# An antibody Fv against a NadR/Ttd14 AAA domain protein

The target is a NadR/Ttd14 AAA domain-containing protein from leotiomyceta: MKNVYIIGAQSTGKTTLVNAVECKLEETAKNDGWQRPFIIREVARTVLKDKYFSREDISESPKRALQLQEHILAAQLRAETAATALNASNWYICDRSGLDPIVYARYFVGEDAAAAMLTSEAWLGLEGRMKKGIVIVCEAGCTWLIDDGVRLMPKDMEEWMCVDTAFRDLLKTRGIHFSIISKDTTDLNERVEYVEKAIQDALQ

The starting antibody Fv is: VH: QITLKESGPTLVKPTQTLTLTCTVSGFSLTSAFAHWIRQPPGKALEWLGVILPSGRKAYNAAFMSRLTITKDNSKNQVVLTMNNMDPVDTATYYCARQDMITNGLDYWGQGTLVTVSS VL: DIQMTQSPSSLSASVGDRVTITCKASQDIRIADAWYQQKPGKAPKLLIYDASKRFTGVPDRFSGSGYGTDFTFTISSLQPEDIATYFCQQDYSDRSTFGQGTKLEIK

Binder residues carry H: for the heavy chain or L: for the light chain, and target residues have no prefix. Numbering is sequential along each chain. Structures and outcomes are all predictions from a model, with no binding measured.

The site centers on a target helix bearing K63, L66, Q67, E70 and H71. The heavy-chain loops cover this helix and reach toward V109 and A113. The light chain meets K63 and R64, along with nearby Y52, S54, D57 and S61. Each trial modifies the parent, the best design so far, and is compared with it.

## The heavy-chain loops around the central helix

Trial 1 makes H:F33->W, and the variant ranks far worse. In the parent, this CDR-H1 phenylalanine rests against K63, L66 and Q67. With tryptophan the model cannot place the antibody reliably, so there are no new contacts to inspect. A plausible inference is that the double ring is too large for this spot.

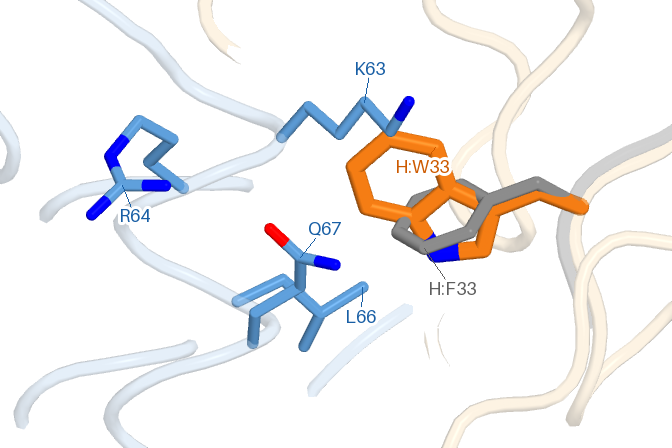
H:F33->W overlaid on the parent's pose, with the old side chain in gray, the new one in orange and target residues K63, R64, L66 and Q67 in blue. Only one of the repeated predictions is pictured each time, with dashes for its possible hydrogen bonds; only those that persist from model to model count as bonds in the text.

In trial 2, H:M100->T leaves computed binding about level. The CDR-H3 methionine lies against L66 and E70. Threonine keeps both contacts and adds a hydrogen bond to E70, while L:R30 loses its hydrogen bond to S54. Gain and loss may cancel, and methionine stays.

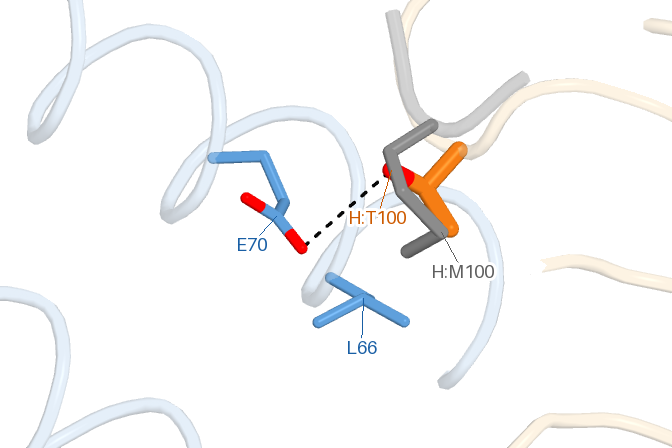
H:M100->T beside target residues L66 and E70.

Trial 3, H:T102->E, is predicted to be harmless but no help. Threonine in this CDR-H3 position only grazes Q67. Glutamate forms a salt bridge with K51, and L:D94 gains a hydrogen bond to the K63 backbone. A salt bridge often repays little more than the cost of stripping water from its charges, which may apply here. The parent is kept.

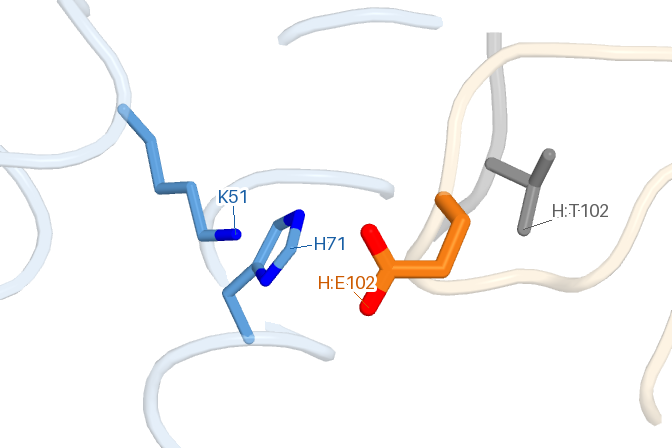
H:T102->E with target residues K51 and H71.

With H:S54->K in trial 4, computed binding goes down sharply. The small CDR-H2 serine sits against A113, whereas the lysine variant has no dependable binding geometry. A long, charged side chain probably cannot be accommodated so close to the target, and serine remains.

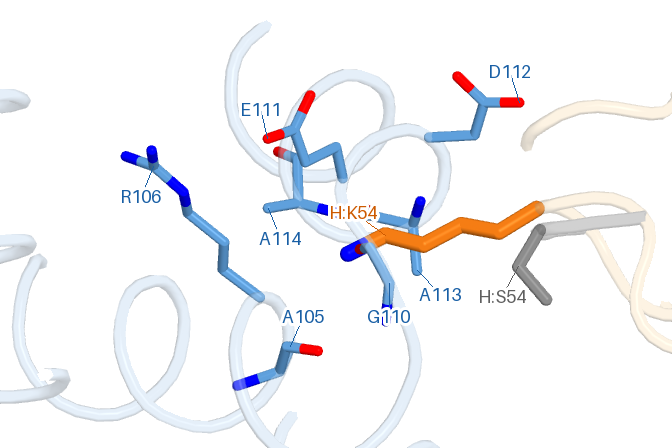
H:S54->K overlaid on the parent's pose, near target residues R106, E111, D112 and A113.

Trial 5 combines H:F33->Y + L:R30->M and ranks far worse. In the parent, H:F33 touches the central helix, while L:R30 in CDR-L1 contacts Y52 and hydrogen-bonds to S54. The variant yields no trustworthy complex. The added hydroxyl may crowd the helix, or the arginine's polar contact may be missed, but the two effects cannot be separated. Neither substitution is kept.

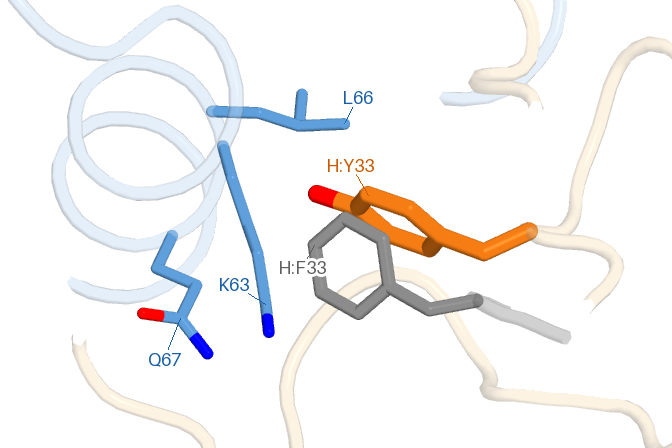
H:F33->Y with target residues K63, L66 and Q67.

## Around the charges of E70 and K63

In trial 6, H:S31->R is predicted to stabilize the complex. The CDR-H1 serine has no consistent contact with the target. Arginine reaches E70 to form a salt bridge and also leans on A116. Its length and positive charge apparently outweigh the loss of a hydrogen bond from H:R56 to the V109 backbone. This variant becomes the parent.

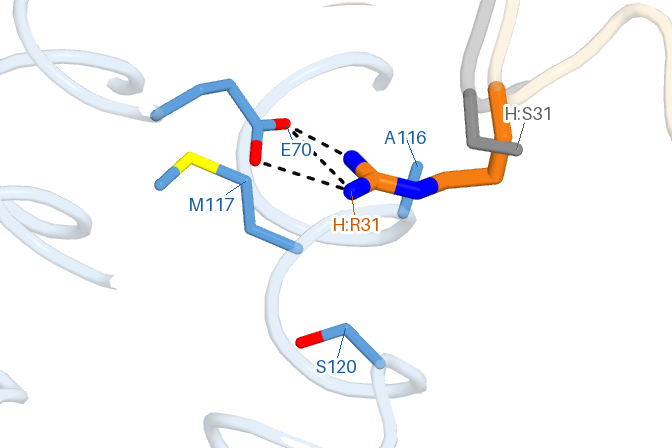
H:S31->R among target residues E70, A116, M117 and S120.

Trial 7, L:D91->K, is predicted to be very harmful. The CDR-L3 aspartate forms a salt bridge with K63, and once its charge is reversed the model finds no convincing arrangement. The likely reason is that an attraction has become a repulsion between two lysines. Aspartate is retained.

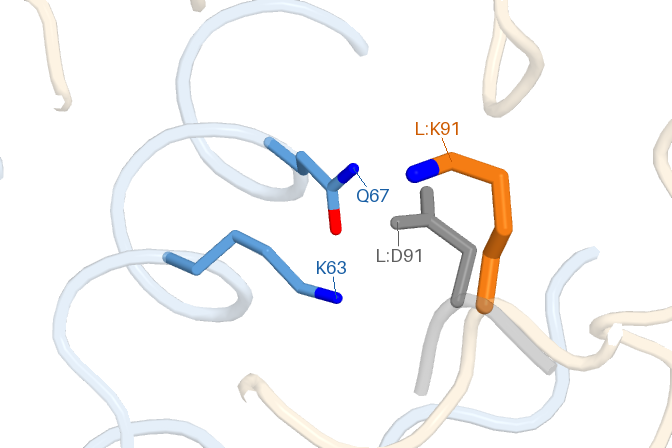
L:D91->K with target residues K63 and Q67.

Trial 8 makes H:R31->Y, and computed binding goes down. Tyrosine touches E70, A116 and S120, but offers E70 a neutral hydrogen bond in place of the salt bridge. Since both serine and tyrosine rank below arginine, this position seems to reward a positive charge that can reach E70. Arginine stays.

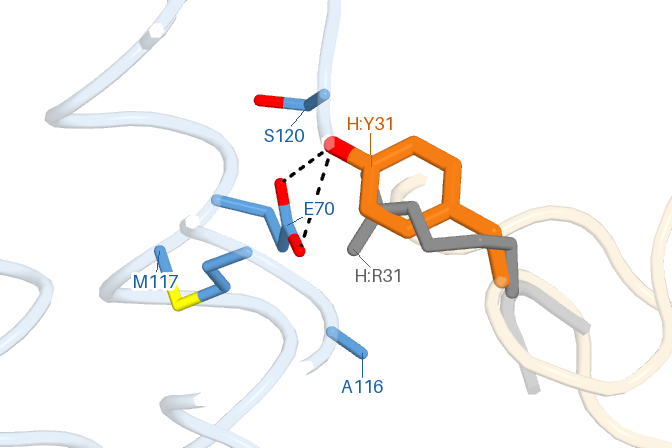
H:R31->Y among target residues E70, A116, M117 and S120.

The variant in trial 9, H:I101->L, ranks better. Both isomers lie against E70 and H71 and make a backbone hydrogen bond to H71, so the local contacts do not explain the gain. Elsewhere, H:F33 picks up contact with Q67. Moving the side-chain branch away from the backbone may let CDR-H3 settle more comfortably. Leucine is carried forward.

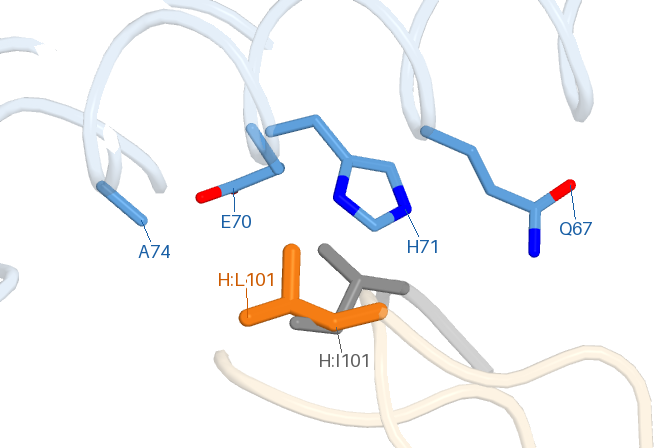
H:I101->L beside target residues Q67, E70, H71 and A74.

## The surface from D57 to R64

Trial 10, L:Y92->G, ranks about the same as the parent. The CDR-L3 tyrosine hydrogen-bonds to D57 and rests against D57 and R64. Glycine hardly reaches either, and the bond from L:R30 to S54 also disappears. These contacts seem to contribute little on balance, though without a gain the parent stands.

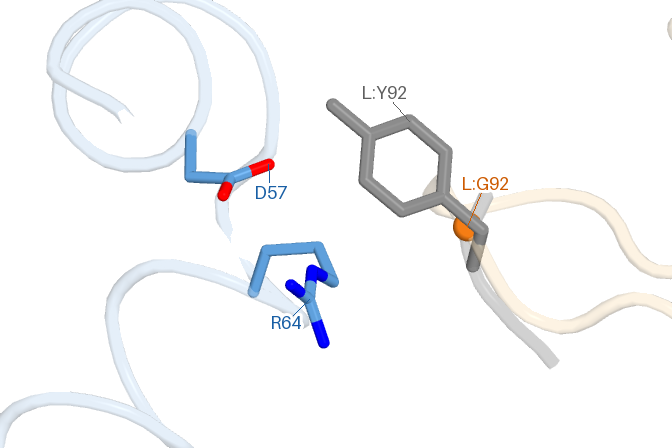
L:Y92->G with target residues D57 and R64.

Computed binding is essentially unchanged by H:L52->M in trial 11. Leucine and methionine both lie against K63 from CDR-H2, suggesting that either medium-sized hydrophobic side chain can cover the lysine's hydrocarbon stem. Leucine remains.

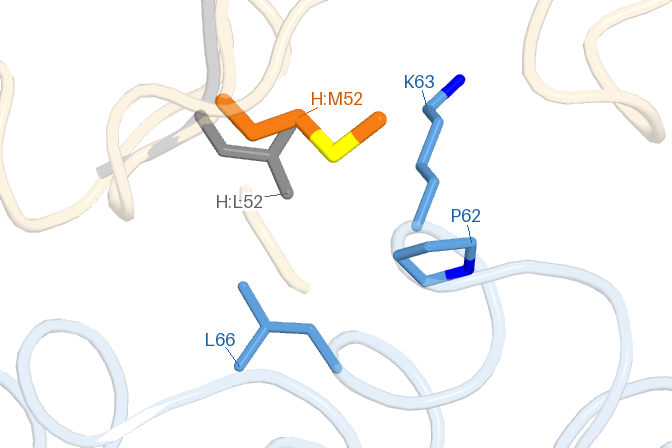
H:L52->M near target residues P62, K63 and L66.

In trial 12, H:Q98->T is predicted to destabilize the complex. The CDR-H3 glutamine hydrogen-bonds to K63, whereas threonine makes no lasting target contact, presumably because it is too short. Hydrogen bonds gained from H:N103 to Q67 and from the L:D91 backbone to K63 do not appear to compensate. Glutamine is kept.

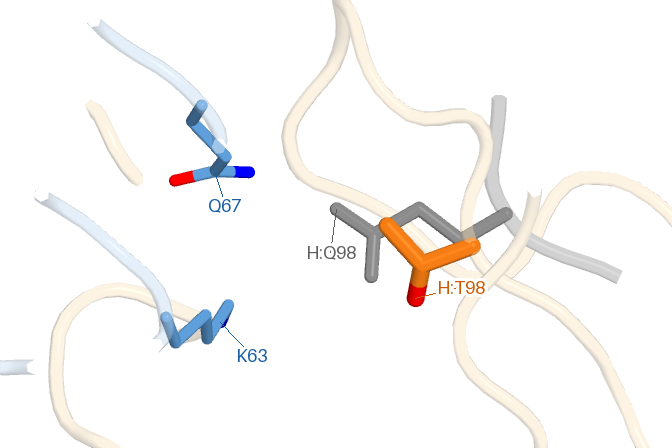
H:Q98->T with target residues K63 and Q67.

Trial 13 introduces L:D94->L, and computed binding drops steeply. The CDR-L3 aspartate touches S61 and hydrogen-bonds to it, while the leucine variant cannot be docked with any certainty. Leucine is of roughly similar shape but has neither a side-chain acceptor nor a charge, so polarity is probably what matters here. The parent is unchanged.

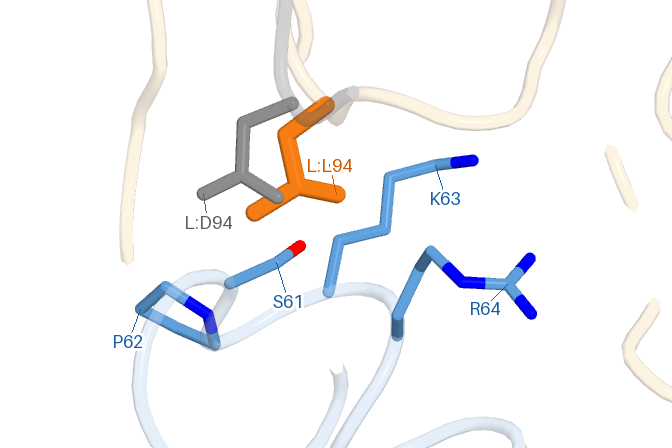
L:D94->L overlaid on the parent's pose, beside target residues S61, P62, K63 and R64.

## The flank from L66 to V109 and A116

Trial 14 pairs H:P53->T + H:T102->I and is predicted to be helpful. In CDR-H2, proline rests on L66, whereas threonine only brushes L66 and A116. In CDR-H3, a marginal contact with Q67 becomes a hydrogen bond from the isoleucine backbone.

The effects spread further. H:T30 gains contact with A116 and a hydrogen bond to T119, and H:F33 gains contact with L66, while H:M100 leaves L66 and L:R30 no longer lies against Y52. This pattern suggests a small reseating of the loops. Neither substitution can be credited alone, and both pass into the new parent.

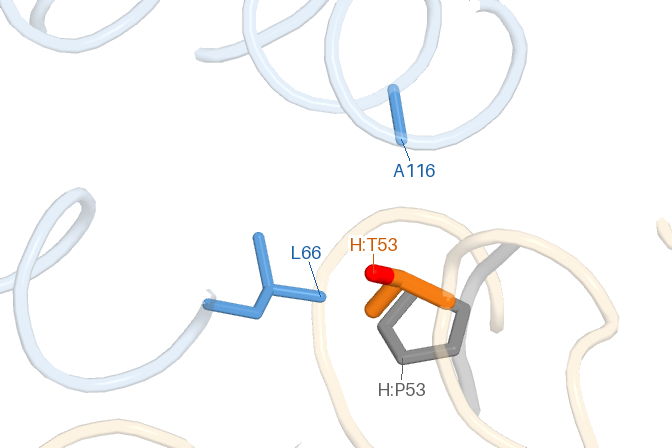
H:P53->T with target residues L66 and A116.

Trial 15, H:R56->M, has a neutral predicted effect. The CDR-H2 arginine touches P62 and V109 and hydrogen-bonds to the V109 backbone. Methionine keeps only P62, which H:L52 ceases to touch. The link to V109 thus appears dispensable, but the substitution brings no advantage and is not adopted.

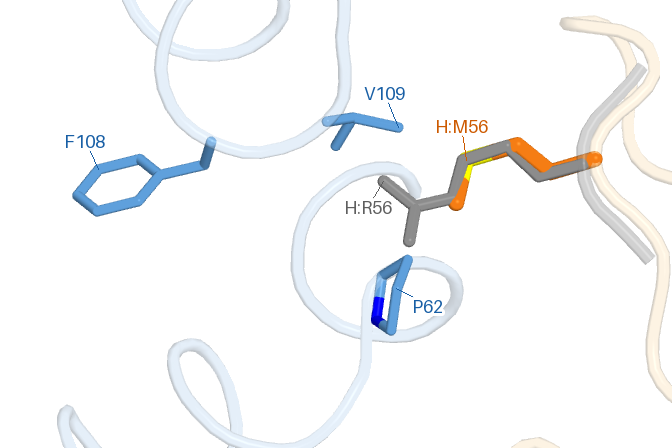
H:R56->M near target residues P62, F108 and V109.

## The interface as a whole

The best design carries H:S31->R + H:P53->T + H:I101->L + H:T102->I. It ranks far better than the start, and its interface is predicted with confidence.

Its sequence is: VH: QITLKESGPTLVKPTQTLTLTCTVSGFSLTRAFAHWIRQPPGKALEWLGVILTSGRKAYNAAFMSRLTITKDNSKNQVVLTMNNMDPVDTATYYCARQDMLINGLDYWGQGTLVTVSS VL: DIQMTQSPSSLSASVGDRVTITCKASQDIRIADAWYQQKPGKAPKLLIYDASKRFTGVPDRFSGSGYGTDFTFTISSLQPEDIATYFCQQDYSDRSTFGQGTKLEIK

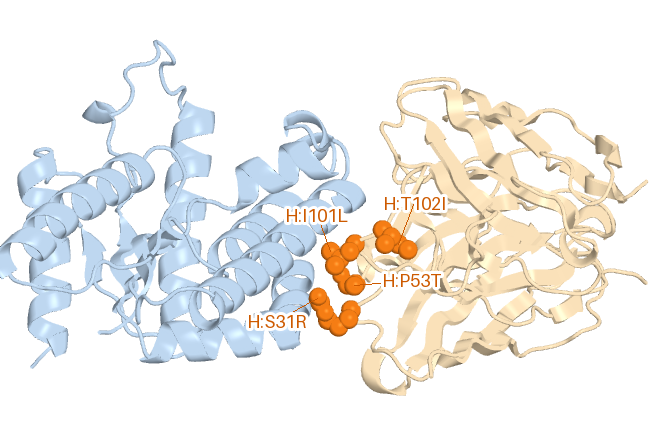
The final complex, with the target in pale blue, the binder in pale orange and the side chains that differ from the start as orange spheres.

The predictions favor a binder that meets both charged ends of the central helix. Around K63, they call for an acidic L:D91, a glutamine at H:98 long enough to hydrogen-bond, and a polar acceptor such as L:D94 beside S61. Around E70, they prefer a long, positive H:R31 and leucine over isoleucine at H:101. Between the two, phenylalanine at H:33 covers L66 and Q67, and H:T53 with H:I102 is favored as a pair.

Positions H:52, H:56, H:100 and L:92 tolerate the replacements tried, even where contacts are lost. The predictions argue against a larger ring at H:33, lysine in place of the small H:S54, a positive charge at L:91, a shortened side chain at H:98 and a hydrophobic one at L:94.